Side-chain replacements in a nanobody against a DUF721 protein

The target was a DUF721 domain-containing protein from Comamonadaceae.

Target sequence: MHSRRHIAISLEQAAHTSPMLSSLVKQAQDANARLKCIAPLLPPGLRPHVQPGPLEGDVWCLIVKNSAAASKLRHLLPGLEAHLRNKGWNVNRIQIKILNASPWQSPM

Starting nanobody, numbered sequentially along the chain: EVQLVESGGGLVQPGRSLTLSCAASGFTLSTYLNGWYRQAPGKQRELVAAILKFSTYYADSVKGRFTISRDNAKNSIYLQMNSLRPEDTALYYCAAIDKRTGKTYWGQGTQVTVSS

Here is the predicted structure of the unmutated complex.
């Protein structure tokens, strides 16, 4: 029995989805680059608790592990926003989101 | 050995909600680009939603109704499907895509049927 398998997307399917997947990869890379840009301004104790999130228009989401990290990060936001703009990033505002529980346990 | 196992499919009425789950074993799902695809009979398989780290993508036909999420502790991704429509009827597949090589692991699929 063959133990190695290669699952290929058809040429037509790849053509329809490749630009979307490439865009997602680029969005993730840009988020990491923005975090790298502000990392020197983050206290070392805070830095491991901050993850880069999506940019929606000119509002950049930063994701934090808990409310304590959110409170510390909130005081830094004006400086972080100014720094990003000075470095040429199109970020008008940073919004903080706390990492949520699993969707199957989060009634809406 | 790499496996992806989908669950949560079923028959639901239009306007209702359903949550699909995909559990991975043999690898760490969060290091891959993860996606949900669907294929209706006689149609091409299409990308519905994708996630890489905290960046997400949604097909226009599901934007605002479907939400992809990941639980790293359970090595799983989810698709929350709200306001379901008959045109959402399809076999739904979980995928993990190595963004460096393009190699794709697929689950076997879970059927979602939306019928009045």
């Amino acid at each position: 029995m063959h133990s190695r398998r290669h699952i290929a997307i058809s040429l037509e399917q790849a053509a329809h989805t490749s630009p979307m997947l490439s865009s997602l990869v680029k969005q993730a890379q840009d988020a990491n680059a923005r975090l790298k840009c502000i990392a020197p301004l983050l206290p070392p104790g805070l830095r491991p608790h901050v993850q880069p999130g999506p940019l929606e228009g000119d509002v950049w989401c930063l994701i934090v592990k808990n409310s304590a990290a959110a409170s510390k990060l909130r005081h830094l936001l004006p400086g972080l926003e100014a720094h990003l703009r000075n470095k040429g990033w199109n970020v008008n505002r940073i919004q903080i989101k706390i990492l949520n529980a699993s969707p199957w346990q989060s009634p809406m | 050995e790499v496996q992806l196992v989908e669950s949560g499919g079923g028959l639901v009425q239009p306007g209702r909600s359903l949550t699909l789950s995909c559990a991975a074993s043999g690898f760490t799902l969060s290091t891959y680009l993860n996606g949900w695809y669907r294929q209706a009979p006689g149609k091409q398989r299409e990308l519905v939603a994708a996630i890489l780290k905290f960046s997400t993508y949604y097909a226009d036909s599901v934007k605002g109704r479907f939400t992809i999420s990941r639980d790293n502790a359970k090595n799983s991704i989810y698709l929350q499907m709200n306001s379901l429509r008959p045109e959402d009827t399809a076999l739904y597949y979980c995928a993990a895509i190595d963004k460096r090589t393009g190699k794709t692991y697929w689950g076997q699929g879970t059927q979602v049927t939306v019928s009045s």

Every structure and outcome described here was a computed prediction, not a laboratory measurement.

1. When L33F and T56S were introduced into the starting nanobody, the first parent, predicted binding was greatly weakened. In the parent, L33 of CDR1 rested against the target's helical residues L21 and L24, while T56 of CDR2 only grazed target L24 and Q27. The new design could not be placed reliably on the target. A rigid phenyl ring may have been too bulky for the space that leucine filled, but neither replacement was tested alone, so the cause remained uncertain. Both were discarded.

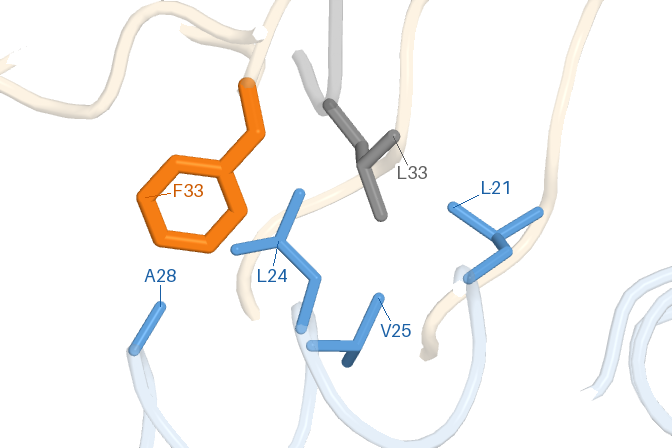
L33F, with the old side chain in gray, the new one in orange, and target residues L21, L24, V25 and A28 in blue. In every panel, a dashed line is a polar contact in that particular model; only those that persist from model to model count as bonds in the text.

2. The design bearing F54Y and S55G, both in CDR2, was predicted to engage the target far less tightly than the parent did. Binder F54 had lain against Q51 and I63 in the target's strands, and S55 against the target's helical A28. No dependable bound arrangement emerged for this design. Tyrosine adds a hydroxyl that is costly to bury, and glycine loosens a loop, so either could have contributed. The parent was kept.

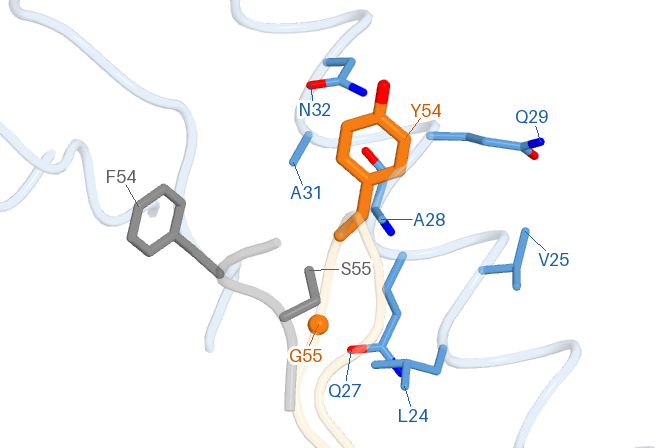
F54Y and S55G laid onto the parent's pose, with target residues including L24, Q27, A28 and N32.

3. The computed effect of S55I on binding, judged against the parent, was an improvement. Where serine had met only target A28, isoleucine reached L24, Q27 and A28 on the helix as well as G53 and P54 on a strand, and the nanobody settled into a different position. The likely explanation was that a branched, nonpolar side chain bridged a largely hydrophobic surface that the small, polar serine had left uncovered. This design became the parent.

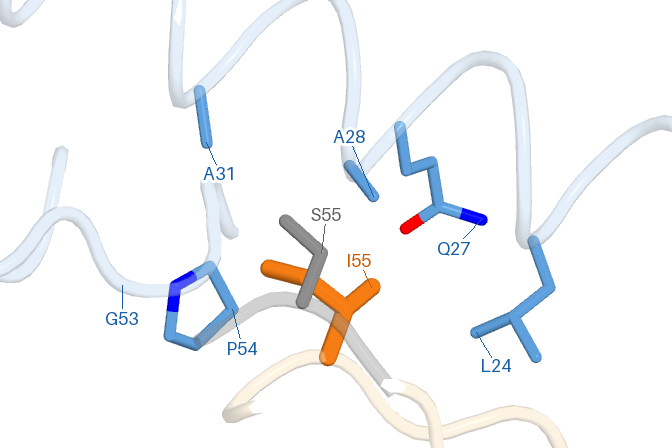
S55I beside target residues L24, Q27, A28, A31, G53 and P54.

4. For K99L, in CDR3, the predicted effect on binding was essentially null. Lysine had made no consistent contact with the target, whereas leucine lay against the target's helical L11 and V25 in an altered pose. The new contacts were chemically well matched, and they did not explain the absence of a gain. An added hydrophobic contact was thus no guarantee of a better design, and K99 was retained.

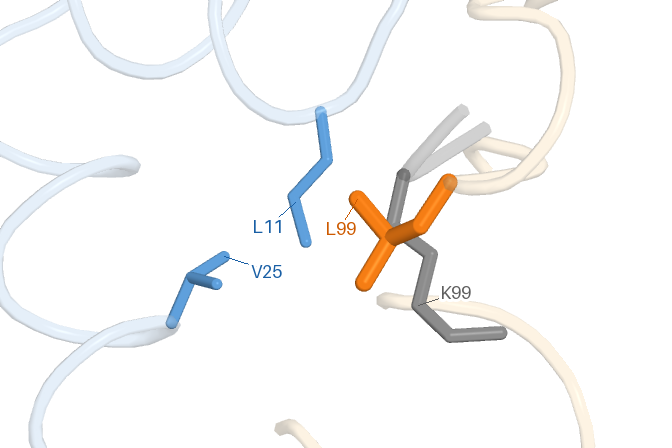
K99L with target residues L11 and V25.

5. When L33G was introduced into the parent, modelled binding was weakened. Glycine gave up the contacts that this CDR1 leucine had made with target L21 and L24, and the binder moved on the target. Leucines nestled together shield one another's nonpolar surfaces from water, and losing that burial probably accounted for the decline. Read alongside design 1, the result suggested a site suited to a medium-sized aliphatic side chain. L33 stayed.

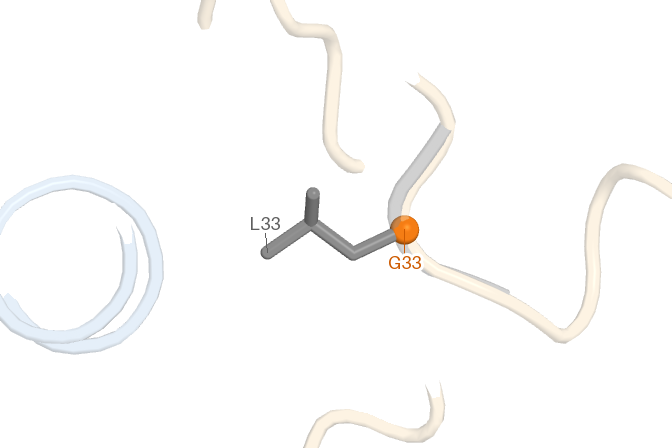
L33G, with the parent laid onto the new pose and no target residue near enough to be drawn.

6. The design bearing L52W was expected to engage the target about as tightly as the parent did. This CDR2 leucine had sat against L24, V25 and A28 of the target helix. Tryptophan kept L24 and V25 but lost A28, and in the adjusted pose binder F54 picked up target W104. The position evidently had room for a larger hydrophobic group, with the gain perhaps offsetting the loss. The replacement was not carried forward.

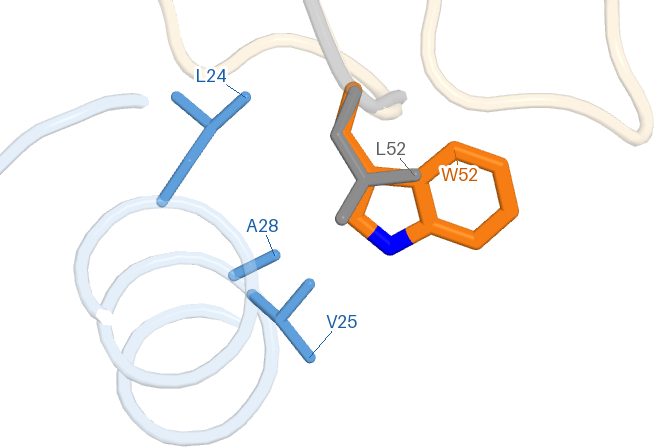
L52W with target residues L24, V25 and A28, the parent laid onto the new pose.

7. Judged against the parent, Y57A brought an improvement in predicted binding. The CDR2 tyrosine had contacted target M20, but alanine, although much smaller, contacted both M20 and L24 as the binder repositioned. One reading was that the bulky ring had held this part of CDR2 away from the helix, whereas a methyl group allowed a closer fit against its nonpolar face. This design, carrying S55I and Y57A, became the parent.

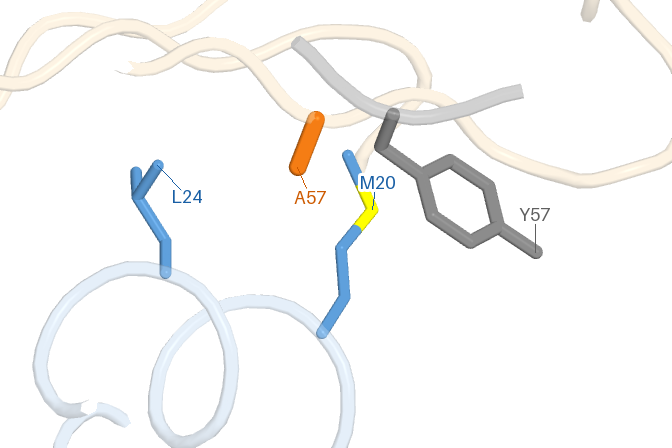
Y57A next to target residues M20 and L24.

8. The prediction for F54G was unfavorable to binding. The phenyl ring in CDR2 had covered Q51 and I63 on the target's strands. With the ring gone, the pose changed and glycine merely brushed target P52, P54 and I63. The aromatic side chain probably supplied buried surface that a bare backbone could not replace, and the flexibility of glycine may have added to the cost. The parent kept F54.

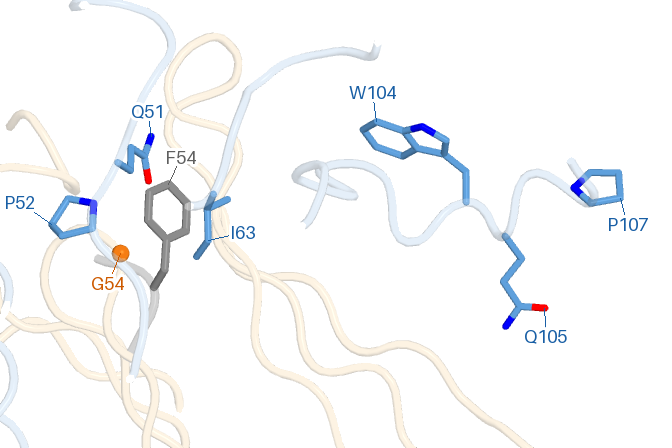
F54G with target residues including Q51, P52, I63 and W104.

9. When A50L and A57Y were introduced together into CDR2, computed binding was sharply weakened. Binder A50 had only skimmed target M20, L21 and L24. Leucine there pressed against L21, but the binder shifted and its framework residue L47 lost contact with that same target leucine. The restored Y57 touched M20 and no longer reached L24. Undoing the gain of design 7 presumably explained part of the drop, and crowding by L50 may have deepened it, although A50L was not tested alone. Neither replacement was kept.

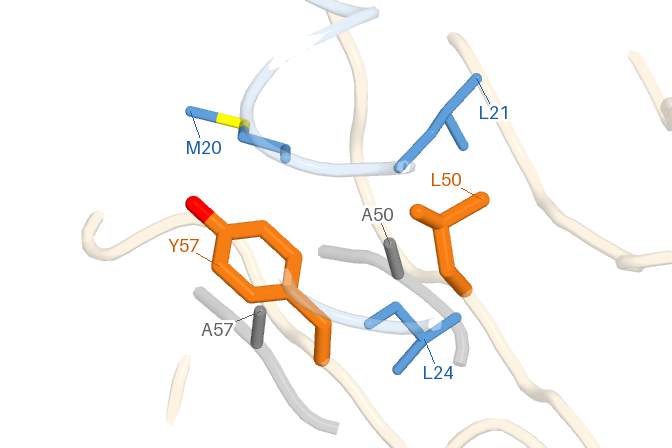
A50L and A57Y facing target residues M20, L21 and L24.

10. The design bearing F54G and R100D was predicted to hold the target less tightly than the parent did. The pose changed, and binder position 54 lost target Q51 and I63 without finding a lasting alternative. Position 100, in CDR3, had no persistent target contact as either arginine or aspartate. Because F54G alone had been unfavorable in design 8, removal of the ring seemed a sufficient explanation, and little could be concluded about the charge reversal. The parent was unchanged.

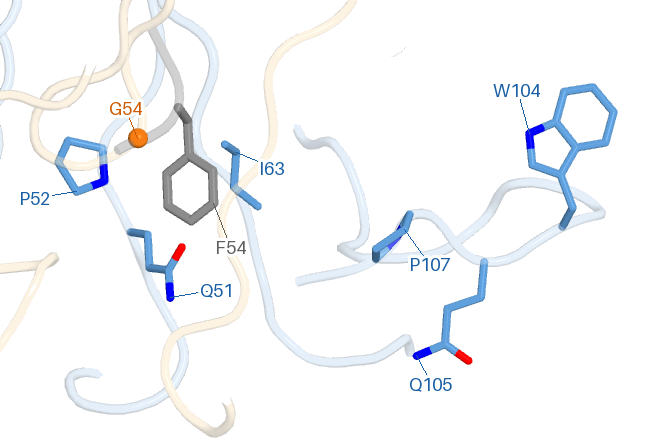
F54G shown among target residues Q51, P52, I63, W104, Q105 and P107.

11. The modelled effect of G102Q on binding, relative to the parent, was neutral. This CDR3 glycine had lacked a regular partner on the target, while glutamine reached target H16 in a shifted pose. A long polar side chain loses both freedom and hydration when it settles against a surface, which may have cancelled any benefit from the contact. The replacement was set aside.

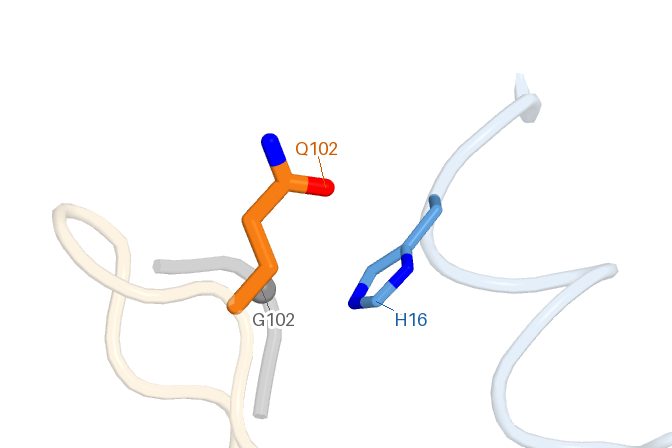
G102Q and target residue H16, with the parent laid onto the new pose.

12. The CDR2 pair K53Q and T56I came out as favorable for predicted binding. K53 had made no stable target contact, whereas glutamine formed a hydrogen bond with the target's helical N32. T56 had lightly touched target L24, whereas isoleucine lay against Q105 in a target loop. As the binder reoriented, F54 gained a backbone hydrogen bond to target W104, framework T67 met Q105, and framework R70 bonded to W104 backbone to backbone, although I55 lost target G53. The amide pairing and the wider hold on the loop both plausibly helped, but the credit could not be divided between the replacements. Both entered the parent.

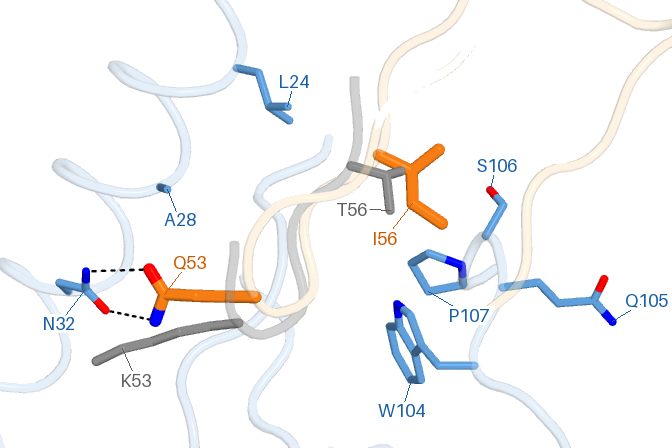
K53Q and T56I with target residues including L24, N32, W104 and Q105.

13. When L33N and G102P were introduced into this parent, predicted binding was severely weakened. Binder L33 had rested on target L21 and L24, and the main chain of G102 had by now formed a hydrogen bond with that of I9, in a target loop. The design yielded no trustworthy pose. Asparagine is a poor partner for leucines, while proline restricts the backbone and lacks an amide hydrogen. Design 5 made the loss of L33 a reasonable suspect, without clearing the proline. Both replacements were dropped.

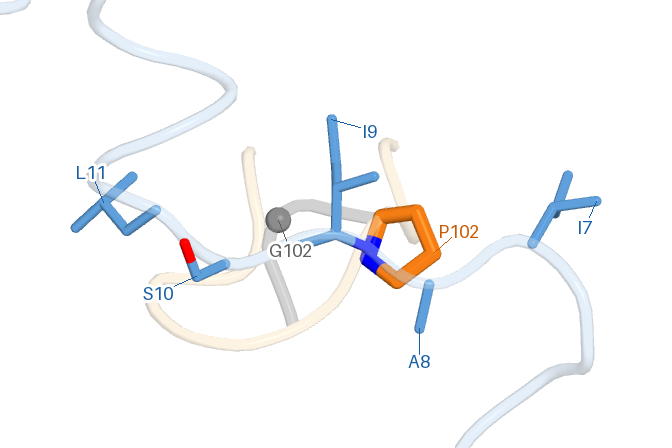
G102P laid onto the parent's pose, with target residues I7, A8, I9, S10 and L11.

14. The design bearing G102A was computed to engage the target about as tightly as the parent did. In CDR3, the backbone hydrogen bond to target I9 gave way to glancing contacts with I9, S10, L11 and A14. Elsewhere, binder F54 lost its contact with target L99. Neither lost interaction appeared essential, though the light new contacts may have offered some compensation. G102 remained in the parent.

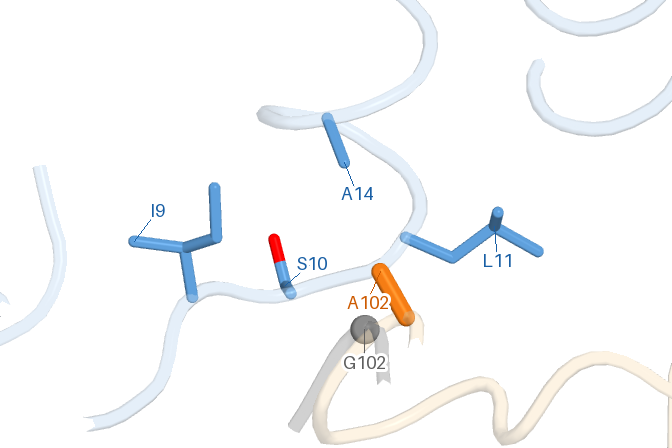
G102A near target residues I9, S10, L11 and A14.

15. The effect of T101M on predicted binding, judged against the parent, was neutral. The backbone of this CDR3 threonine had been hydrogen-bonded to the backbone of target I9 and S10, and methionine maintained no regular contact. The contacts alone did not explain why this cost so little. Possibly the bonds to this target loop were worth little more than the bonds to water that could replace them. T101 was kept.

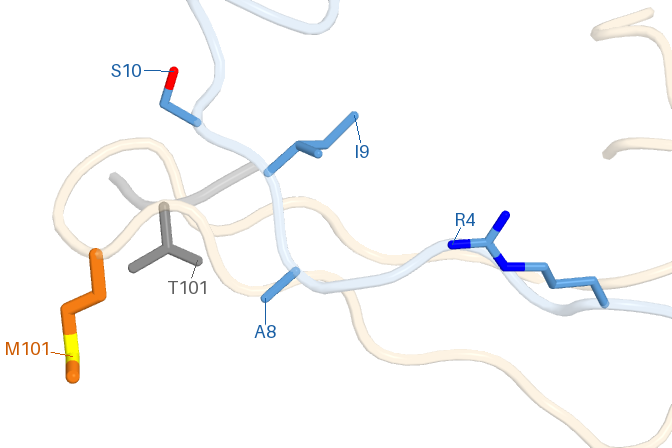
T101M with target residues R4, A8, I9 and S10.

16. For Y58L, the modelled effect on binding was close to null. Tyrosine and leucine alike made only marginal contact with target M20, so this CDR2 position seemed to lie at the rim of the interface, where neither ring nor hydroxyl was needed. Binder framework residue S69 gained a contact with target Q105, with no evident benefit. The parent stood.

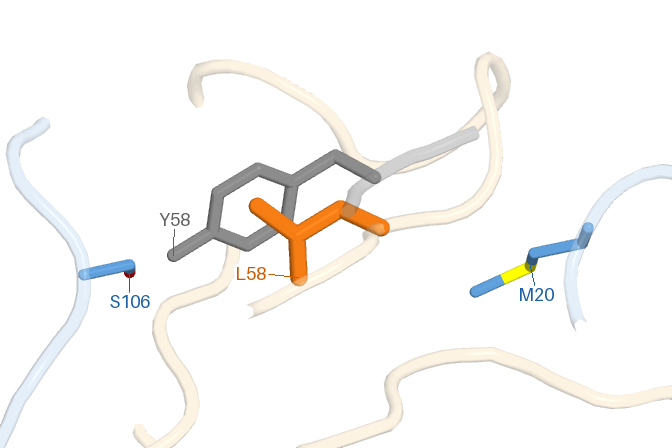
Y58L with target residues M20 and S106.

17. When I55F and K99L were introduced into the parent, predicted binding was left essentially unchanged. In CDR2, phenylalanine kept the isoleucine's contacts with target L24, Q27, A28 and P54 and added A31 and G53, but binder Q53 lost its hydrogen bond to N32. In CDR3, K99 had lain against target L11 in this parent, whereas leucine only grazed I9 and S10. Broader packing may have balanced these losses, though the separate effects were unresolved. Neither replacement was adopted.

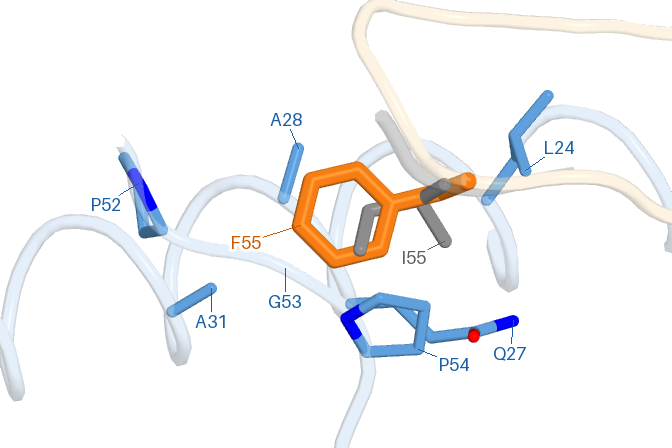
I55F among target residues L24, Q27, A28, A31, P52, G53 and P54.

The best design overall was design 12, which carried K53Q, S55I, T56I and Y57A. It was predicted to bind far better than the starting nanobody, and its interface was modelled with confidence.

Final sequence: EVQLVESGGGLVQPGRSLTLSCAASGFTLSTYLNGWYRQAPGKQRELVAAILQFIIAYADSVKGRFTISRDNAKNSIYLQMNSLRPEDTALYYCAAIDKRTGKTYWGQGTQVTVSS

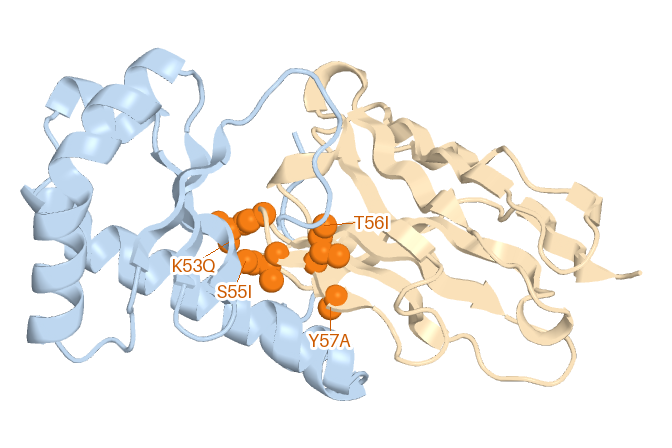
The whole final complex, with the target in pale blue, the binder in pale orange and the side chains that differ from the start as orange spheres.

Taken together, the predictions favored a binder that covered the target's nonpolar helical surface, M20, L21, L24, V25 and A28, with hydrophobic side chains of suitable size. On the binder, that meant leucine at 33 and 47, leucine or the equally tolerated tryptophan at 52, and a small alanine at 57. They also favored phenylalanine at 54, against target Q51 and I63, and a substantial nonpolar residue such as isoleucine at 55, between helix and strand. Binder Q53 and I56 were favored as a pair, with a hydrogen bond to target N32 and a hold on the target's W104 and Q105 loop that the framework shared. CDR3 touched target I9 to L11 but tolerated several replacements without gain.

The predictions argued against stripping binder position 33 or 54 down to glycine, and against tyrosine at 57, especially together with leucine at 50. The other large losses came from pairs that placed phenylalanine at 33 with serine at 56, asparagine at 33 with proline at 102, or tyrosine at 54 with glycine at 55. Overall, a close hydrophobic fit across CDR1 and CDR2 appeared to matter more than added bulk.